# Refining a Minibinder Against a STAS Domain

The starting design is a 92-residue minibinder of three helices, two of which lie against a mostly helical surface of a STAS domain-containing protein from Gammaproteobacteria.

Target sequence: MSSLAEIRHEGAFRFTLQGDMSFASARSLLQQSQVLFPVGGDFSLDLSAVQHSDSAGVALLLEWLAAAQAGGGRLEITGLPASMRAIAGVCNLQELLPLDEEE

Starting binder sequence: NKKKEQDIRLILILIKILYKLIVKKIKKVKKKLKKMSKEEKKKAVKEVVDAANKFIKDIKSFLKEEGLDSEKLISMMKKLEKPVKDLVKAAQ

Structure prediction before any mutation:
Amino acid sequence: MSSLAEIRHEGAFRFTLQGDMSFASARSLLQQSQVLFPVGGDFSLDLSAVQHSDSAGVALLLEWLAAAQAGGGRLEITGLPASMRAIAGVCNLQELLPLDEEE
Amino acid sequence: NKKKEQDIRLILILIKILYKLIVKKIKKVKKKLKKMSKEEKKKAVKEVVDAANKFIKDIKSFLKEEGLDSEKLISMMKKLEKPVKDLVKAAQ
């Protein structure tokens, strides 16, 4: 089975995620993050290349935000997919995002 | 089969996270209902209803696509229905 989603290290503390961010890809994404994401320290994850997402994507972000905070760092999320907004409107994710961008 | 069982276990963990988040939001909204205007109630309830419906839809779609039949997953989805309905009724 080819990967439905990939986290890429873009250098330094920058990461991108492309493909599906969903229940189908959640195991793979979590495994990749355990290898790639730094423990302690600040990093960023750009989601603008995510093609499909669902509620599992929100749960993954919550896990990653919590893990970064527990390690003493900060995770910055950019390019949040519109498909996550219903769940993201629940209070915790909204409070953890850096800025609410108007379009 | 063993890979499918591991996938279901991971999905149950993610579902529990989302379930707890939505129930926590329901509890916060219920505590504030008496202090809210009619428009504030409508907006707050809509946010919860939309989140719960999206969550249930996503789980159902995944189960259908994978051909999975998990009583634990179905039970977790159904546990949201009553709190959401109760919130909607309380906000009326």

On binder helix 1, Q6 and D7 make polar contacts with target R27, and L10 rests against target R27 and L30. Binder I11 and I15 meet target F23, while L14, I17 and L18 follow the target helix running from S55 to E63. On helix 2, binder A51 and K54 touch target I87, and binder D58, I59 and F62 gather around target F23. Helix 3 makes no lasting contact.

However plausible, the structures and binding effects described here are computed, not measured. Each candidate is built from the best design so far, called the parent, and compared with it. All changes are to the binder.

## 1. I22M

If I22M is introduced, binding is predicted to stay about the same. Position 22 lies on helix 1, but neither isoleucine nor the more flexible methionine keeps in contact with the target. The starting design remains the parent.

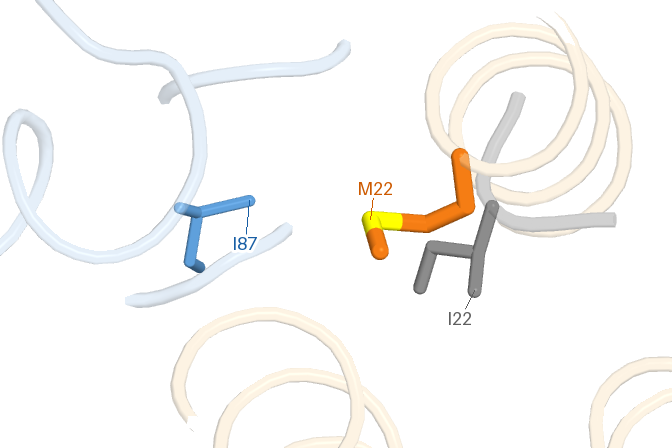
I22M near target I87, with the old side chain in gray, the new one in orange and the target in blue. Throughout, dashed lines are the polar contacts of just the one model drawn; the text goes by what most predictions agree on, which may be fewer bonds.

## 2. E47D

For this binder, E47D is modelled as binding-neutral. The glutamate on helix 2 grazes target A86, and the shorter aspartate grazes target V90 instead. The charge is conserved and both contacts are marginal. The change is not kept.

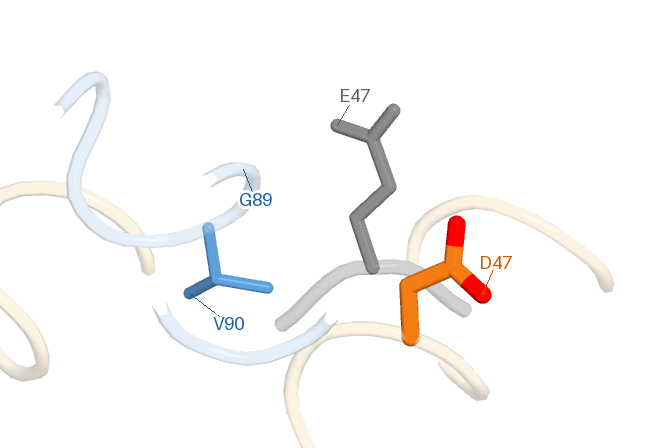
E47D beside target G89 and V90.

## 3. Q6K

With Q6K, predicted binding holds steady. The glutamine on helix 1 lies against target R27 and hydrogen-bonds to it, whereas lysine finds no regular partner. Elsewhere, binder L18 picks up target I87. The hydrogen bond appears dispensable, or its loss is offset. The parent is unchanged.

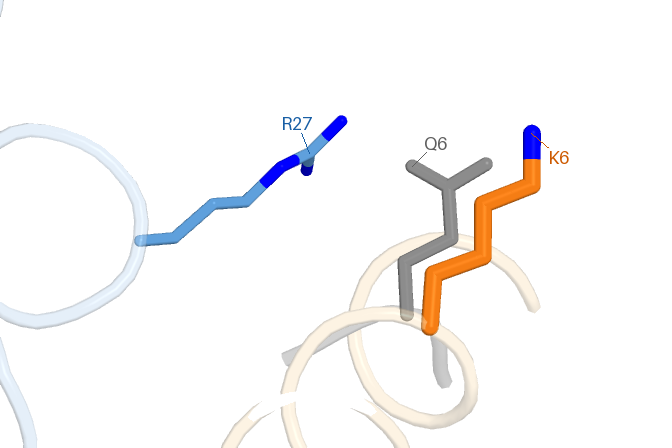
Q6K and target R27.

## 4. M77L

Introducing M77L leaves the computed affinity essentially unchanged. Neither side chain engages the target from helix 3. Binder L14 and L18 both lose their packing against target A59, with no evident cost. The parent keeps M77.

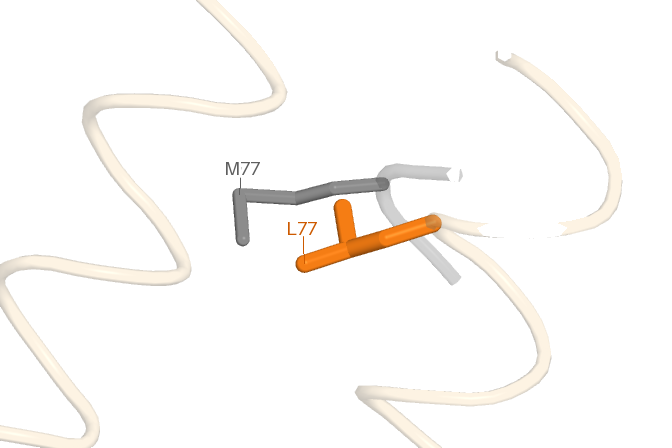
M77L, with no target residue close enough to draw.

## 5. I22A/K24R/I59V/F62Y

Predicted affinity goes down for I22A/K24R/I59V/F62Y. On helix 1, position 22 remains out of contact, while R24 gains a hydrogen bond to the backbone of target E95. On helix 2, the smaller V59 still meets target F23, and Y62 keeps target F23 but loses A24.

Elsewhere, binder I17 and L21 gain packing against target L62 and L96 respectively, and binder K3 comes close to the similarly charged target R27. That repulsion, or thinner packing around target F23, may outweigh the gains, but no single change can be blamed. None is kept.

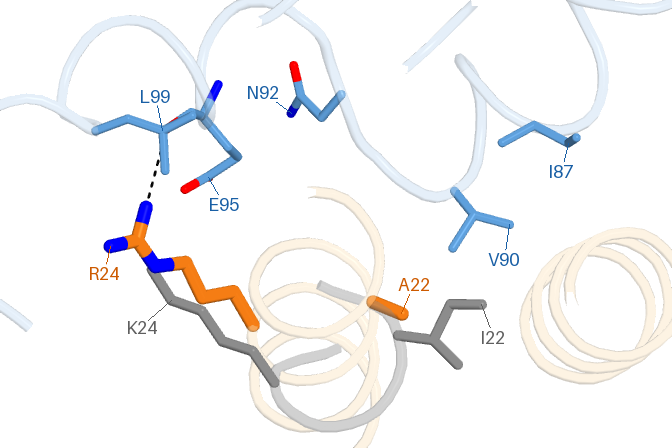
K24R and I22A with target I87, V90, N92, E95 and L99.

## 6. I13R

I13R is predicted to be strongly favorable. The isoleucine on helix 1 has no stable contact with the target, but arginine forms a salt bridge with target E63. Its long side chain carries a positive charge out to the acid, which probably explains the large gain: it adds an attraction without giving up an existing contact. This candidate becomes the parent.

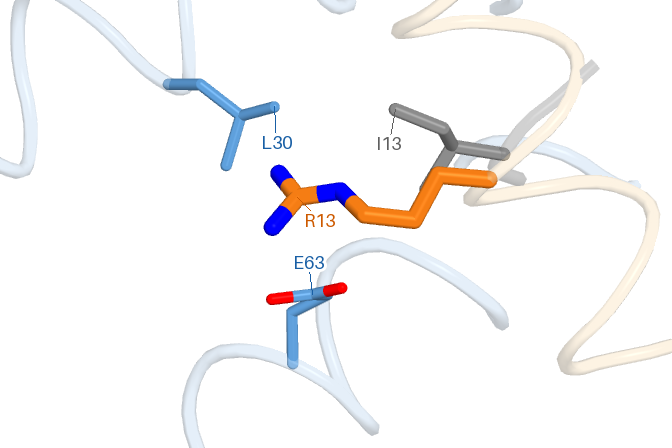
I13R with target L30 and E63.

## 7. D7L

If D7L is introduced, binding is expected to weaken. The aspartate on helix 1 forms a salt bridge with target R27, which leucine only brushes. A hydrocarbon side chain cannot balance the arginine's charge, so the lost pairing is the likely cause. The parent keeps D7.

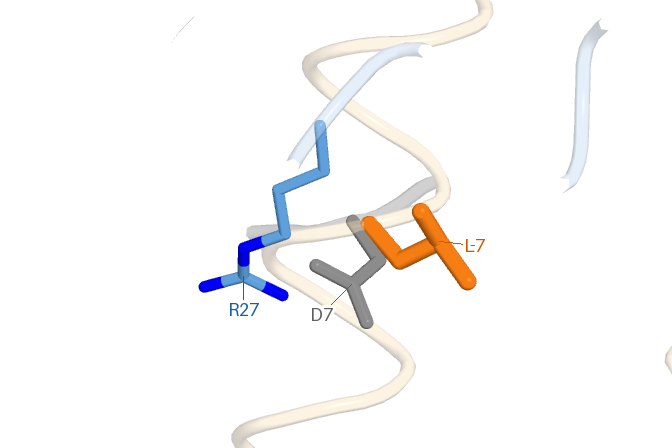
D7L beside target R27.

## 8. F55L

For this binder, F55L helps predicted binding. The phenylalanine on helix 2 lightly touches target S55 and I87. Leucine does the same and also grazes target F23, while binder I59 loses its packing there. These contacts do not clearly explain the gain. F55L joins I13R in the parent.

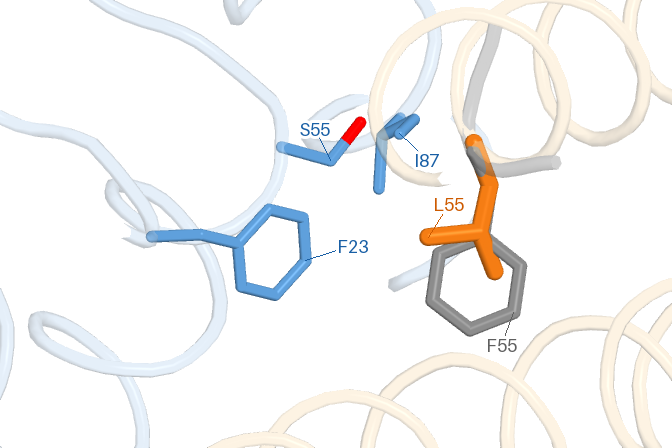
F55L among target F23, S55 and I87.

## 9. Q6I/L10R/L14F/K54L

With Q6I/L10R/L14F/K54L, modelled binding weakens sharply. Binder L10 nestles against target A26, R27 and L30; arginine gives up that packing and sets a positive charge beside target R27. Binder L14 touches target A59, whereas the bulkier F14 also reaches F23, A26, L30, A56, L60 and E63. Binder position 6 loses a faint contact with target R27, and position 54 stays on target I87.

Nearby, binder D7 gains packing against target R27, and binder I17 loses target E63. Repulsion at position 10 is a plausible cause, and the new ring may crowd the interface, but their effects cannot be separated. Added contacts do not guarantee a better design, and the parent stands.

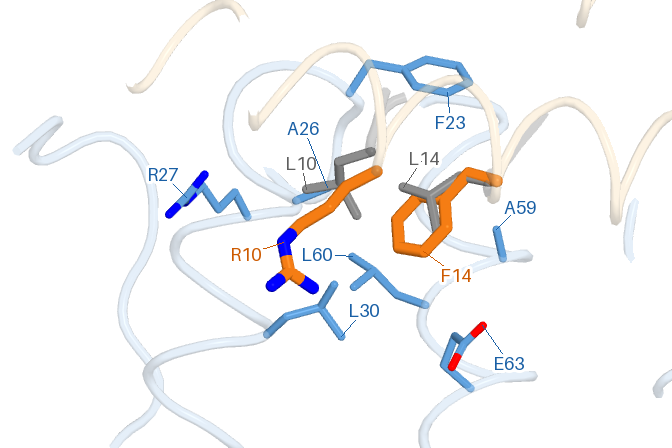
L14F and L10R with target F23, A26, R27, L30, A59, L60 and E63.

## 10. D86K

Introducing D86K leaves predicted affinity about where it was. The change reverses a charge on helix 3, apparently too far from the target to matter, since neither residue makes contact. It is not carried forward.

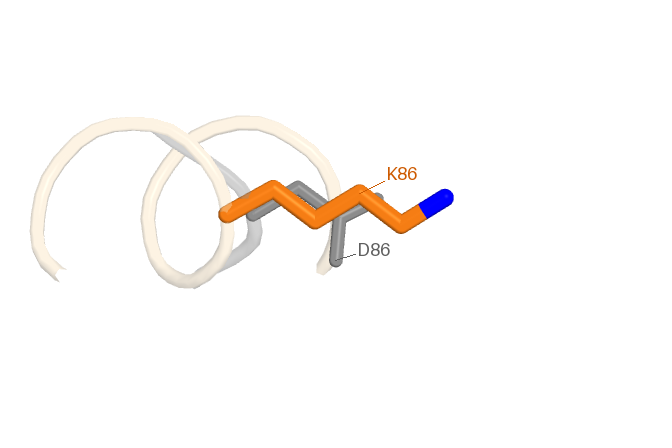
D86K, with no target residue within drawing distance.

## 11. Q6K/I11A/I17L/F62Y

Computed affinity goes up for Q6K/I11A/I17L/F62Y. On helix 1, K6 now lies against target R27, which the parent's glutamine only skims, and the small A11 retains contact with target F23. Position 17 moves from target E63 to A59 and L62, nonpolar partners that suit leucine. On helix 2, Y62 holds both target F23 and A24, as phenylalanine does.

The repacking at position 17 may contribute, but no candidate isolates it. Q6K alone was neutral in an earlier parent, and F62Y belonged to an unfavorable combination, so neither can claim the credit. All four changes pass into the new parent.

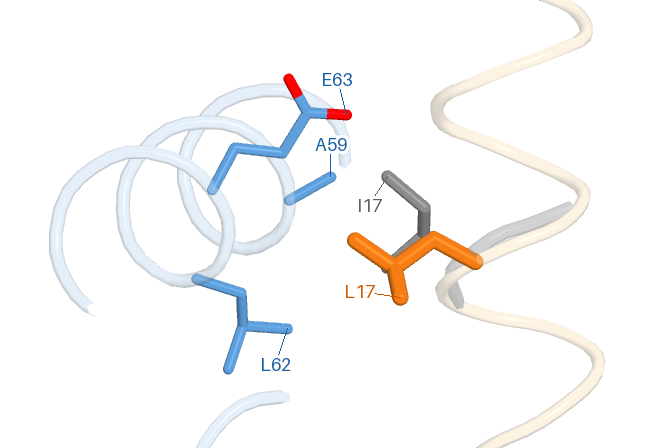
I17L with target A59, L62 and E63.

## 12. L10W/R13F/D58Y/Y62F

L10W/R13F/D58Y/Y62F is predicted to be strongly unfavorable. The binder can no longer be placed reliably on the target, so its new contacts are unknown.

In the parent, L10 fits against target A26, R27 and L30, R13 pairs with target E63, and D58 hydrogen-bonds to target S55. Large aromatic rings at all three sites could obstruct the fit while removing polar interactions. Y62F merely restores the starting residue beside target F23 and A24, although the share of each change is unresolved. The candidate is dropped.

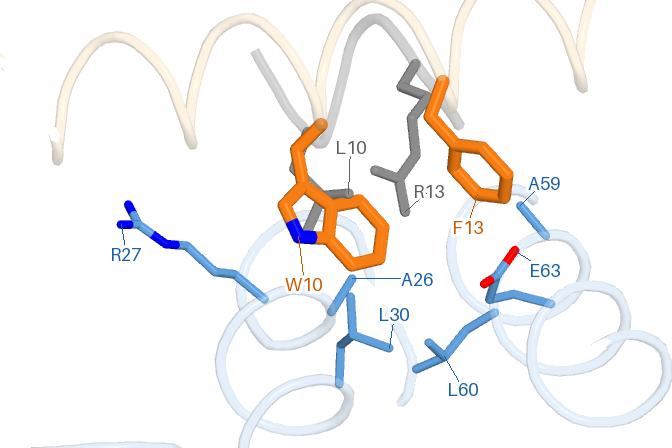
L10W and R13F with target A26, R27, L30, A59, L60 and E63.

## 13. D58A

If D58A is introduced, binding is predicted to weaken. The aspartate on helix 2 hydrogen-bonds to both the backbone and the side chain of target S55, despite sitting near the negative target D54. Alanine removes that like-charge pairing and still touches target F23 and D54, but loses S55 entirely.

Other contacts shift: binder L14 gains target F23 and E63, binder L55 settles against target F23, and binder L17 loses target A59. The bonds to the serine seem to be worth more than relief from repulsion. D58 stays.

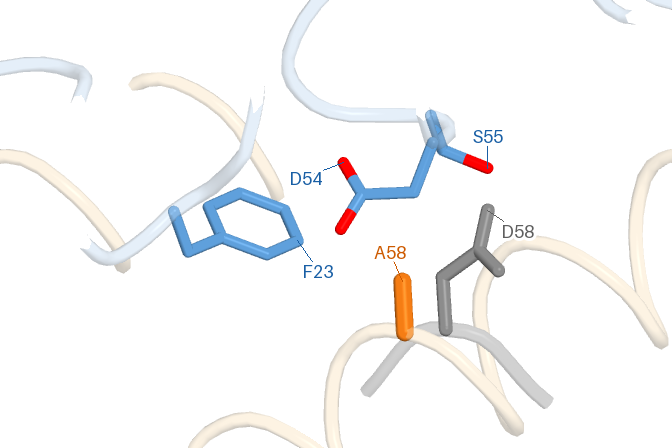
D58A with target F23, D54 and S55.

## 14. V88L

For this binder, V88L is computed to be neutral. The change slightly enlarges a nonpolar side chain on helix 3, and neither version has a lasting target contact. The parent keeps V88.

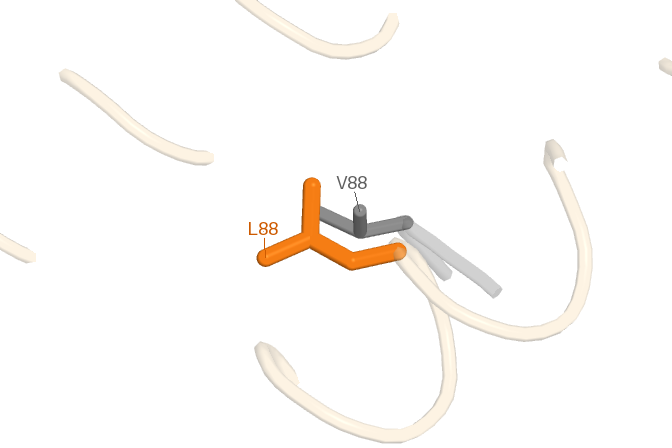
V88L, with no target residue near enough to appear.

## 15. E47K

With E47K, expected binding holds steady. Glutamate and lysine both just skim target V90 from helix 2. Together with E47D, this suggests that the position tolerates differences in length and charge. The change is set aside.

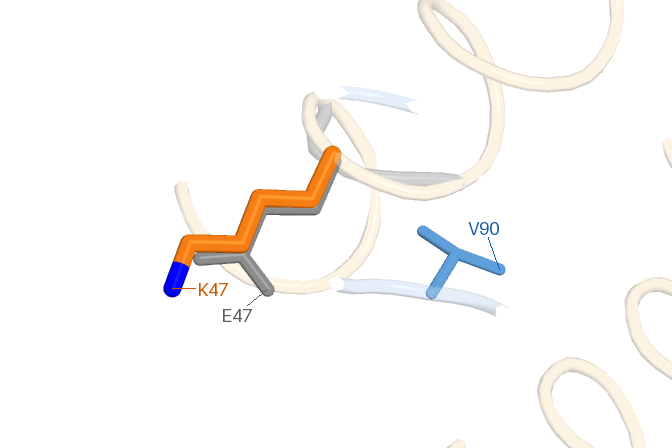
E47K near target V90.

## 16. K3E

Introducing K3E leaves modelled affinity much the same. Near the start of helix 1, lysine scarcely reaches target R27, while glutamate forms a salt bridge with it. The contacts would suggest a gain; perhaps a second acid adds little when binder D7 already pairs with that arginine. The parent keeps K3.

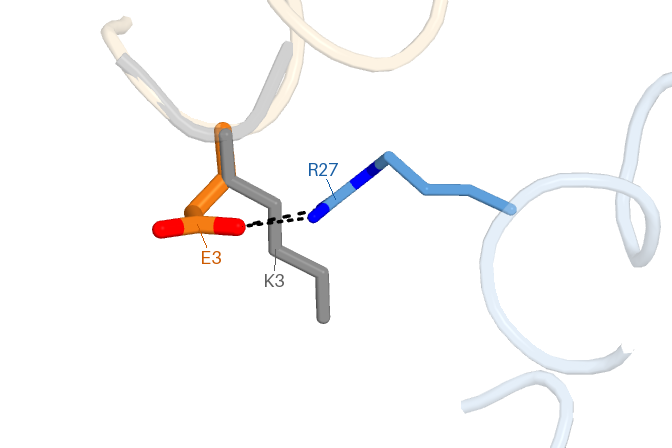
K3E and target R27.

## 17. R13K

Predicted affinity stays roughly flat for R13K. Arginine's salt bridge to target E63 gives way to a light touch from lysine, and binder L17 gains packing against the same glutamate. A positive charge near target E63 may thus matter more than a well-formed bridge, or the new packing may compensate. The parent keeps R13.

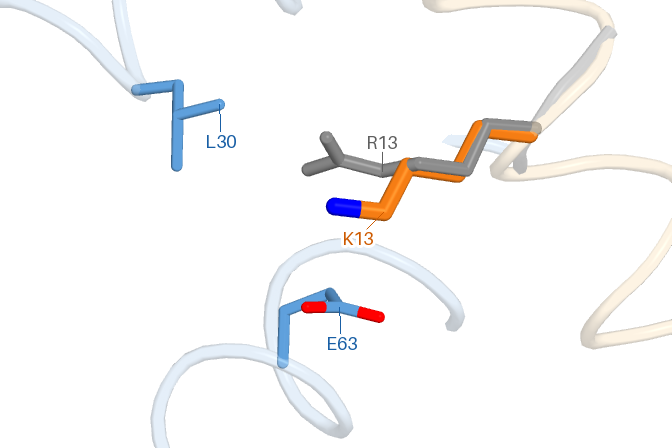
R13K with target L30 and E63.

## 18. L68V

L68V has no appreciable predicted effect. The position lies in a binder loop, where neither leucine nor the shorter valine engages the target. The parent is unchanged.

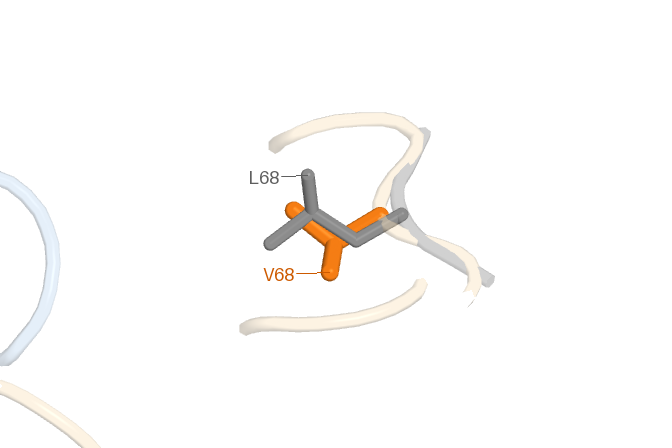
L68V, with no target residue close enough to show.

## The resulting design

The best design overall is candidate 11, which carries Q6K/I11A/I13R/I17L/F55L/F62Y relative to the start. It is predicted to bind far better than the starting design, and its interface is modelled with confidence.

Final binder sequence: NKKKEKDIRLALRLIKLLYKLIVKKIKKVKKKLKKMSKEEKKKAVKEVVDAANKLIKDIKSYLKEEGLDSEKLISMMKKLEKPVKDLVKAAQ

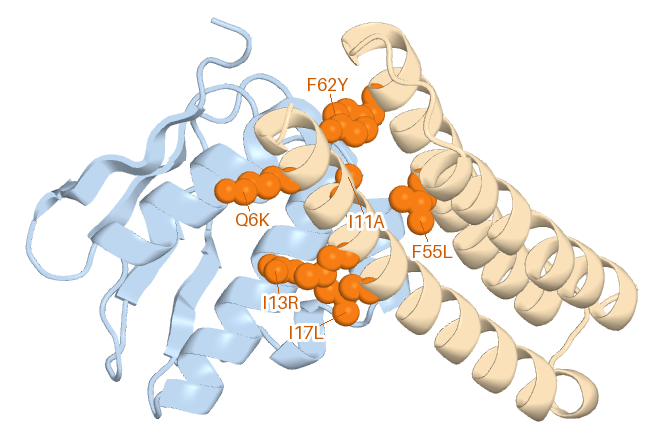
The whole final complex, with the target in pale blue, the binder in pale orange and side chains that differ from the start as orange spheres.

## What this target wants from a binder

The predictions favor three polar anchors. Binder position 13 calls for a positive side chain facing target E63: arginine gives the largest gain, and lysine serves about as well. Position 7 favors aspartate paired with target R27, and position 58 favors aspartate hydrogen-bonded to target S55, even with target D54 nearby.

Between these anchors, the favored surface is largely nonpolar. Binder L10 covers target A26, R27 and L30, and leucines at 14, 17 and 18 line the target helix around A59. Binder A11, I15 and an aromatic residue at 62 surround target F23, while binder L21, K25, A51 and K54 meet the patch of target I87, V90 and C91. Leucine is preferred to phenylalanine at binder position 55, for reasons that remain unclear.

The predictions argue against nonpolar replacements for the anchors. On the weaker evidence of combined changes, they also discourage arginine at binder position 10 and bulky rings at 10 or 14. The changes tried on helix 3, in the loop and at peripheral positions 3 and 47 offer no predicted advantage.